Variants of a minibinder against a DUF493 domain-containing protein

The target was a DUF493 domain-containing protein from Flavobacteriia.

Target sequence: MTNISQKSNDFYKRFEIQLKESQNWPGSYIFKFIIKNNSKDLDKLKMILSNYKGDLNVKSSDKGNYKSISFESFVISPSEVIDIYKRVSSLDNIISL

Starting binder sequence: QSKEELELELKENYGEIVLNNEDKFVDKVHAQLGDEDGKDDLRDLLEEYFAWVRRREAEKEAQ

This is the structural model for those sequences.
């Protein structure tokens, strides 16, 4: 289990409120991630995201060094959005935007 | 700066960073991913994200 700093906890509390106010739930949310072009890292991300209903779109950089991943998912609650960010944040080589 | 700290900084300040200094955003993401090469390749990939952020910020101003 990854420890989350006080600054991280404070951010997610504010973020949860913003999510509740921004739209109805359940609802659609778009996640965006950046990775180096590494099949293991993409597979790890897909494994986490496979637990959620949604559409995955992967775009490679022109020279092939990086990938951008967009995942548009029908999410049950703001807490689920935050849980997904926390799960992905535990993976060293994936930057969530 | 840890990966988690970077991710929170990017989310919390993304509008300010993208609107005022895209190079800083690219530098921080590139440094976290750890390769010497490929910063321009990363910038080109991130331009779609920057466009999306600008559109979202413009929509907020119009609302």
């Amino acid at each position: 289990m990854t420890n989350i700093s006080q600054k991280s906890n404070d951010f997610y509390k504010r973020f949860e409120i913003q999510l509740k106010e921004s739209q109805n739930w359940p609802g659609s949310y778009i996640f965006k991630f950046i990775i180096k072009n590494n099949s293991k890292d993409l597979d790890k991300l897909k494994m986490i995201l496979s637990n959620y209903k949604g559409d995955l779109n992967v775009k490679s950089s022109d020279k092939g060094n990086y990938k951008s991943i967009s995942f548009e998912s029908f999410v049950i609650s703001p807490s689920e959005v935050i849980d997904i960010y926390k799960r992905v944040s535990s993976l060293d080589n994936i930057i969530s935007l | 700066q840890s990966k988690e700290e970077l991710e929170l900084e990017l989310k919390e300040n993304y509008g300010e960073i993208v609107l005022n200094n895209e190079d800083k955003f690219v530098d921080k993401v590139h440094a976290q991913l750890g390769d010497e090469d490929g910063k321009d390749d990363l910038r080109d990939l991130l331009e779609e994200y920057f466009a999306w952020v600008r559109r979202r910020e413009a929509e907020k101003e119009a609302q």

Every structure and outcome described here was computed, not measured.

L8T+E12Q left the binder about as sticky toward the target in the prediction, so the starting design was kept. In the binder's first helix, Leu8 had rested against target Ser8, Phe11 and Tyr12, whereas the smaller threonine reached only Phe11. Binder Gln12 still touched target Phe11 but lacked the glutamate's salt bridge to target Arg14. Those losses apparently cost little, or were offset elsewhere.

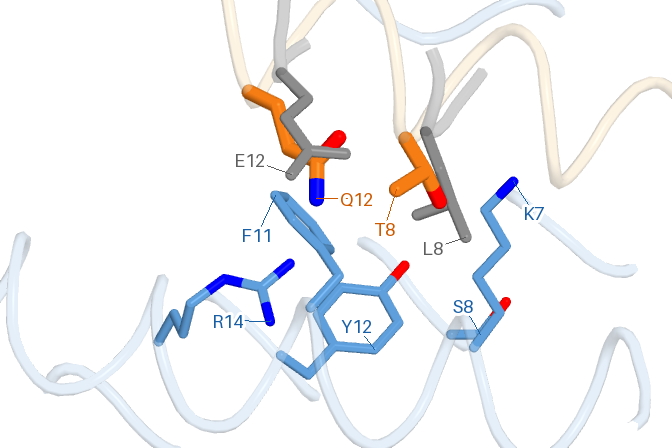
L8T+E12Q beside target Ser8, Phe11, Tyr12 and Arg14, with old side chains gray, new ones orange and target residues blue. Throughout, dashed lines are the polar contacts of just the one model drawn; a bond that most other predictions lack is treated as absent in the text.

Following E4P+D41Y, predicted binding was greatly reduced. Binder Glu4, in the first helix, had hydrogen-bonded to target Ser8, and binder Asp41, in the third, to the target loop from Ser61 to Asn65. The variant could not be placed reliably on the target. Proline can disturb a helix, and tyrosine may be too bulky for that loop, but either change could have been responsible.

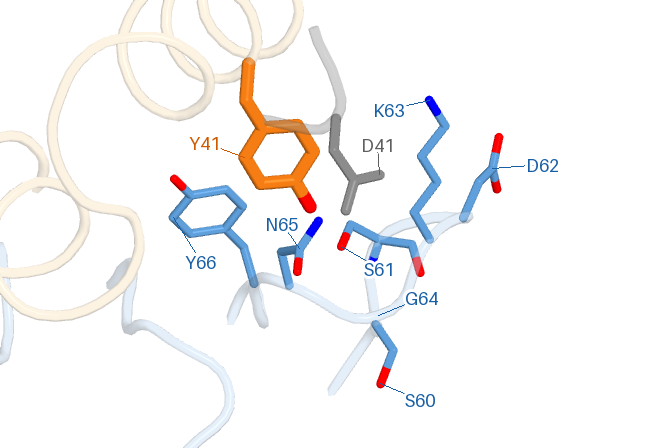
D41Y laid onto the earlier design's pose, beside target residues Ser60 through Tyr66.

L8F+D37I was predicted to favor binding, and this variant became the best design so far. Binder Phe8 met target Ser8, Phe11 and Tyr12, as leucine had, but now offered a ring to aromatic neighbors. In a binder loop, Ile37 settled against target Tyr66, which the aspartate had only grazed. Both changes plausibly improved nonpolar packing, although this comparison could not divide the credit.

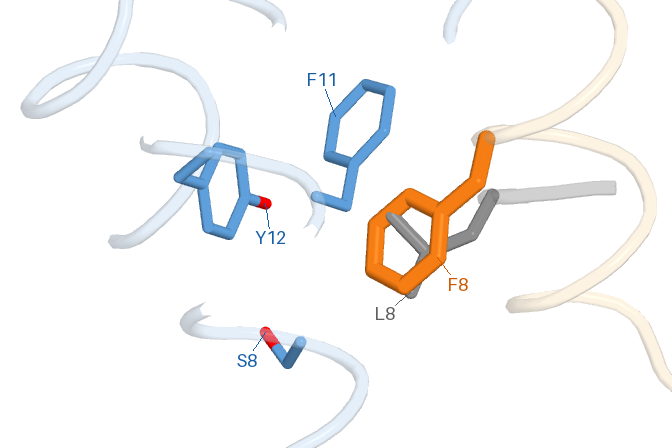
L8F beside target Ser8, Phe11 and Tyr12.

The computed effect of E12Y was unfavorable for binding. Binder Glu12 had formed a salt bridge with target Arg14, while the tyrosine lay against target Gln18 and made a backbone hydrogen bond with it. Binder Arg56 also lost its hydrogen bond to target Ser22. Since uncharged glutamine had been tolerated alongside L8T, the ring's bulk may have mattered more than the missing charge.

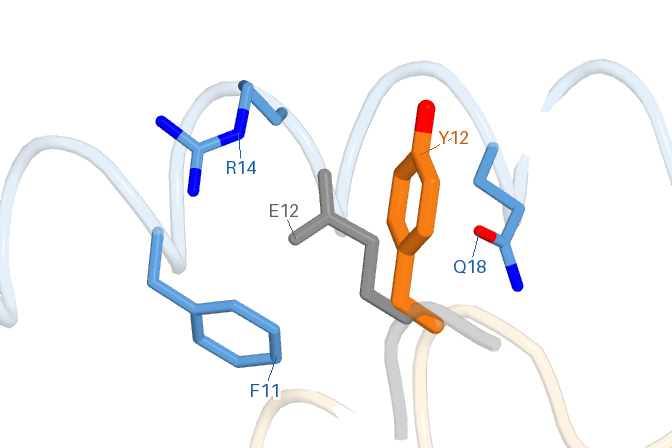
E12Y beside target Phe11, Arg14 and Gln18.

In silico, the E48D variant's affinity improved over the best design so far, and the change was carried forward. In the binder's third helix, Glu48 had only brushed target Lys32 and Ser70, both in strands. Aspartate formed a salt bridge with the lysine and a hydrogen bond with the serine. Being one methylene shorter, it seems to have held the same charge in a more useful place.

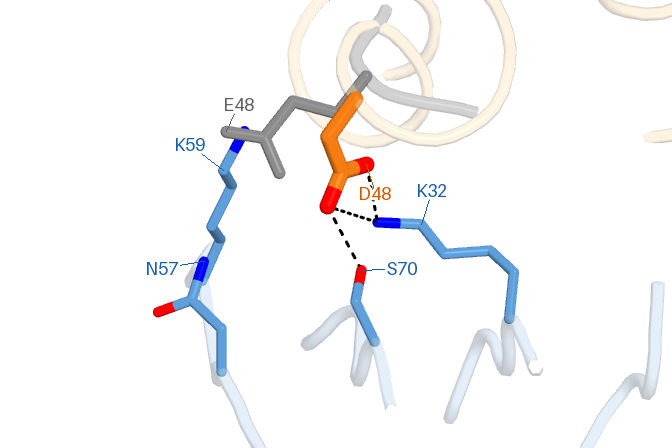
E48D among target Lys32, Asn57, Lys59 and Ser70.

E4L+F25T made the modelled binder less sticky toward the target. Binder Glu4 had hardly reached target Ser8, and leucine found no lasting partner. In the binder's second helix, Phe25 had leaned on target Leu97, a contact that threonine did not maintain. Losing that nonpolar packing seems the likelier cause, though the changes were not tested separately.

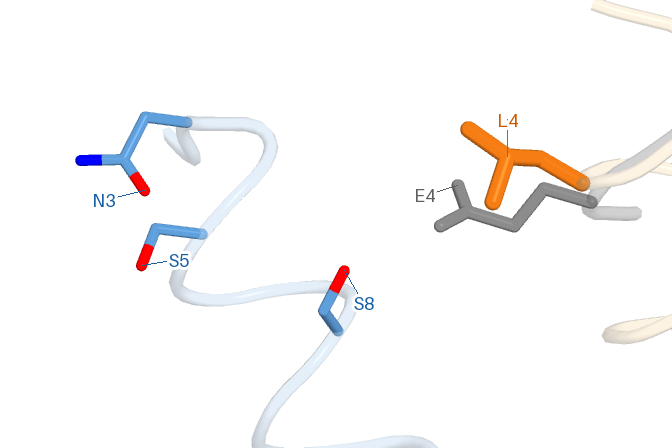
E4L near target Asn3, Ser5 and Ser8.

After E12F, binding was predicted to fall sharply. Binder Glu12 had touched target Phe11, paired with Arg14 and hydrogen-bonded to Gln18, but phenylalanine merely lay against the arginine. Nearby, binder Phe8 lost target Ser8 and Tyr12, and binder Lys11 lost a hydrogen bond to target Ser96. As with tyrosine, a ring appeared to suit this partly polar site poorly, here perhaps also unsettling its neighbors along the helix.

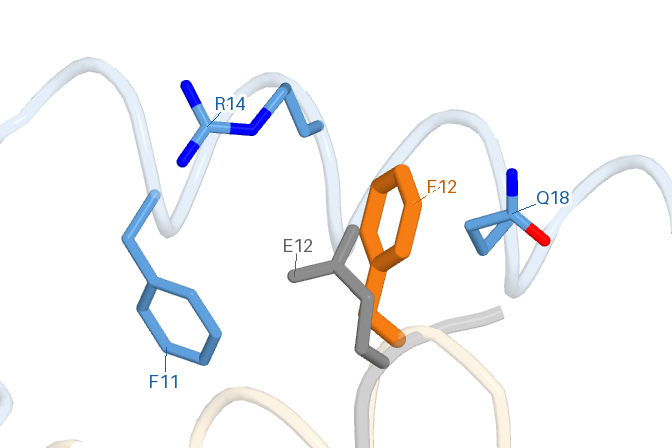
E12F beside target Phe11, Arg14 and Gln18.

F8L, a return to the starting residue, was unfavorable for predicted binding. Binder Phe8 had spanned target Ser8, Phe11 and Tyr12, while leucine held only Phe11. Because binder Ile37 stayed in place, this variant isolated a benefit of the phenylalanine, probably its fuller coverage of the aromatic patch on the target helix. Whether the isoleucine also helped remained open.

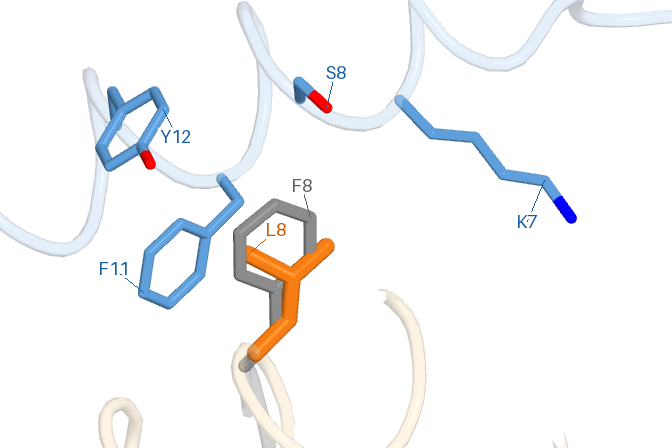
F8L beside target Lys7, Ser8, Phe11 and Tyr12.

Y14A had a favorable computed effect on binding and joined the best design so far. In the binder's first helix, Tyr14 had touched target Leu19, Ser22, Gln23 and Tyr29, hydrogen-bonding to the serine and glutamine. Alanine made no consistent contact, so the local interactions did not explain the gain. Elsewhere, among other gains and losses, binder Leu10 reached target Leu97 and binder Lys3 reached target Asp92. Removing the large ring may have let the helix seat more comfortably.

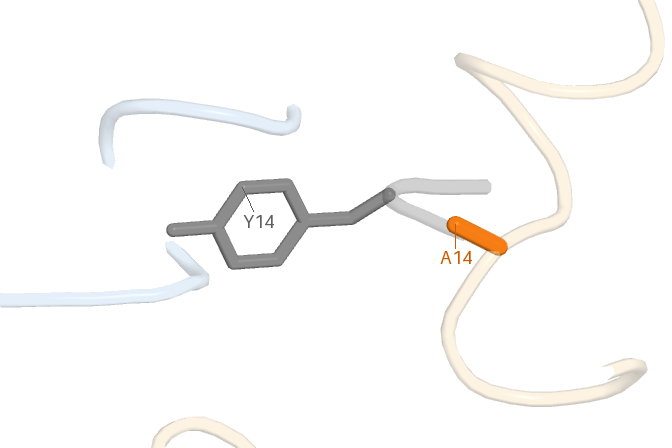
Y14A, with the old binder laid onto the new pose and no target residue close enough to be drawn.

The modelled affinity of K3W+D48Y declined steeply relative to the best design so far. Binder Lys3, early in the first helix, had touched target Asp92 and hydrogen-bonded to the backbone of Ile94, whereas tryptophan rested on target Ile95. Binder Tyr48 lay against target Ile30 and Ser70, without the aspartate's salt bridge or hydrogen bond. Both changes traded polar interactions for bulky packing, and their shares of the loss could not be separated.

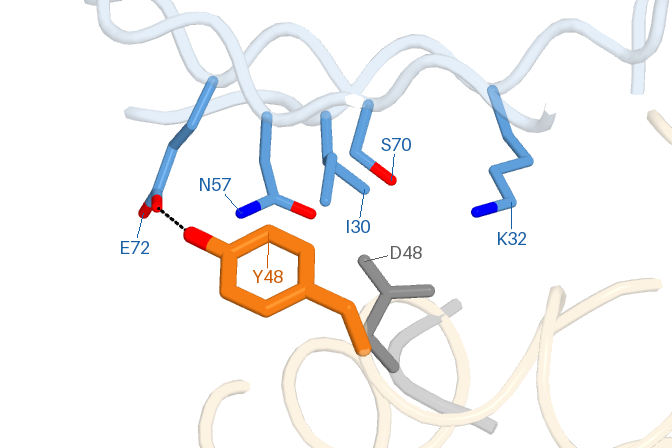
D48Y among target Ile30, Lys32, Asn57, Ser70 and Glu72.

W52Y was predicted to leave the binder about as sticky as before, and it was not kept. In the binder's third helix, Trp52 had covered target Tyr29 and Ile30. Tyrosine stayed against Ile30 and added a hydrogen bond to its backbone, while binder Arg56 lost hold of target Gln23. The gains and losses may have roughly cancelled.

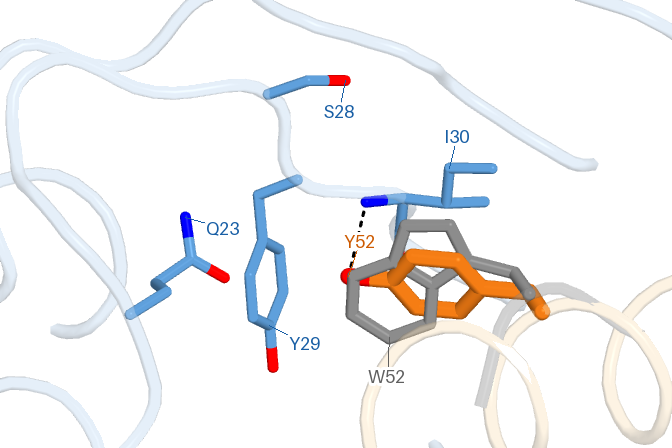
W52Y near target Gln23, Ser28, Tyr29 and Ile30.

Following E7Y+F8L, computed binding was reduced. In the binder's first helix, Tyr7 preserved the glutamate's contact with target Ile95 and its hydrogen bond to the backbone of Ser96, but no longer packed against that serine. Binder Leu8 again reached only target Phe11. Since F8L had been unfavorable alone, this result said little about E7Y itself.

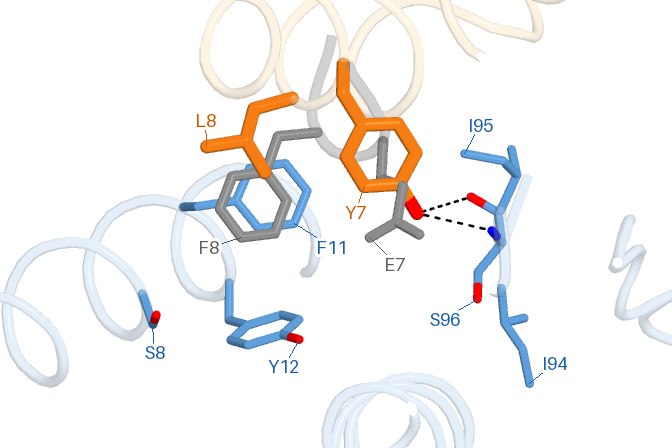
E7Y+F8L beside target Ser8, Phe11, Tyr12, Ile95 and Ser96.

K3E was strongly unfavorable in the prediction. The binder's glutamate kept neither the lysine's contact with target Asp92 nor its hydrogen bond to the backbone of target Ile94, and it found no stable replacement. Lysine can donate a hydrogen bond to a backbone carbonyl, which a charged glutamate cannot. Repulsion from the target's aspartate probably added to the cost.

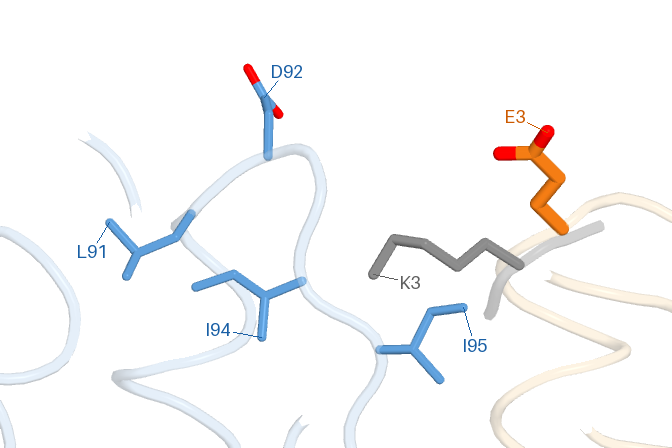
K3E near target Leu91, Asp92, Ile94 and Ile95.

The predicted effect of V29T on binding was highly unfavorable. Binder Val29, in the second helix, had only skimmed target Ile95 and Leu97, and the variant yielded no trustworthy bound arrangement. Such light contact did not explain so large a loss. Threonine resembles valine in shape but replaces a methyl with a hydroxyl, which might have disturbed the binder's own packing or the nonpolar surface it presented.

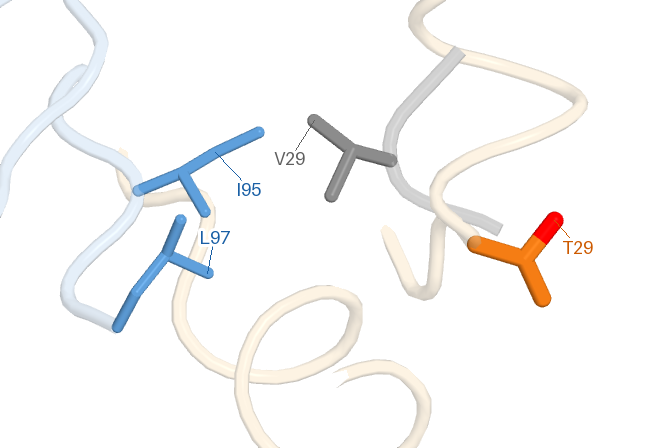
V29T laid onto the earlier design's pose, near target Ile95 and Leu97.

In silico, the E4R variant's affinity was on par with the best design so far, which was retained. Binder Glu4 had hydrogen-bonded to target Ser8, while arginine scarcely touched it. That even a charge reversal made little difference suggested that this bond contributed little.

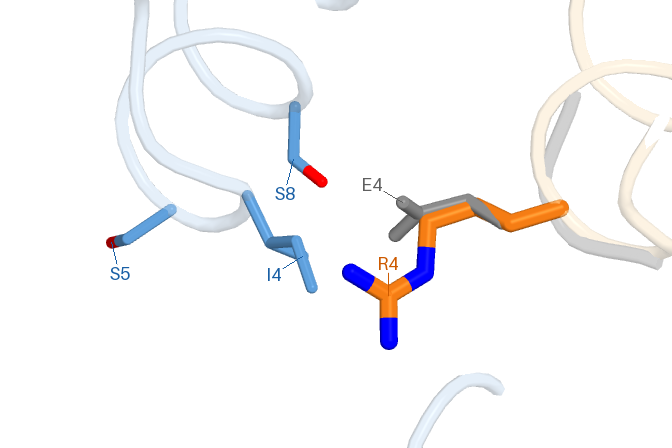
E4R near target Ile4, Ser5 and Ser8.

K3N rendered the binder less sticky in the prediction and was set aside. Binder Asn3 made only glancing contact with target Ile94 and Ile95, losing the lysine's backbone hydrogen bond and its contact with target Asp92. Neutral asparagine cost less than glutamate had, consistent with a site that prefers a long, positive side chain and penalizes a negative one.

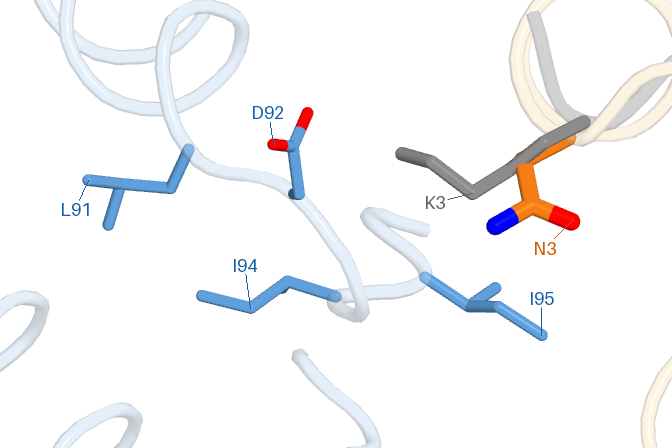
K3N near target Leu91, Asp92, Ile94 and Ile95.

The best design overall carried L8F+Y14A+D37I+E48D. It ranked far above the start in predicted binding, and its interface was modelled with confidence.

Final binder sequence: QSKEELEFELKENAGEIVLNNEDKFVDKVHAQLGDEIGKDDLRDLLEDYFAWVRRREAEKEAQ

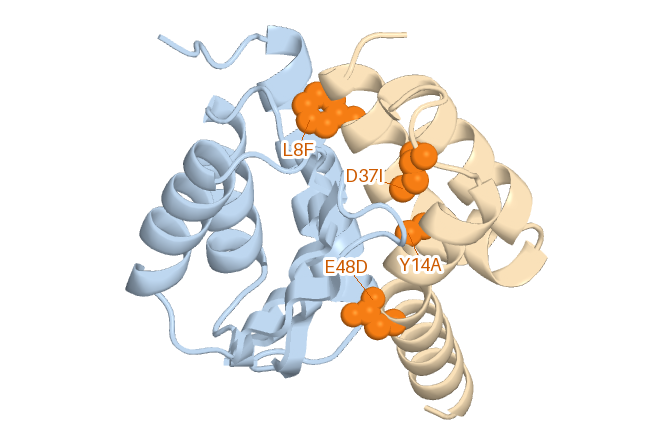
The whole final complex, with the target pale blue, the binder pale orange and side chains that differ from the start as orange spheres.

Taken together, the predictions favored a binder whose first helix matched several distinct patches on the target. They preferred lysine at binder position 3, beside target Asp92 and the Ile94 backbone, and phenylalanine at position 8, against target Phe11 and Tyr12. Binder position 12 suited a flexible polar residue near target Arg14, and position 14 did better with alanine than with tyrosine. Binder Lys11 lay among target Phe11, Phe15, Tyr85 and Leu97, but was never varied.

Beyond that helix, the predictions favored aspartate at binder position 48, facing target Lys32 and Ser70, and nonpolar valine at position 29. Binder Phe25 against target Leu97 and binder Ile37 against target Tyr66 also looked useful, though only paired changes supported them. There was more freedom at binder position 4, which accepted either charge, and at position 52, which accepted tryptophan or tyrosine.

The binder changes to avoid, by these predictions, were glutamate or asparagine at position 3, a return to leucine at 8, aromatic rings at 12 and threonine at 29. Tryptophan at 3, proline at 4 and tyrosine in place of Asp41 or Asp48 were also suspect, but each was tried only alongside another change.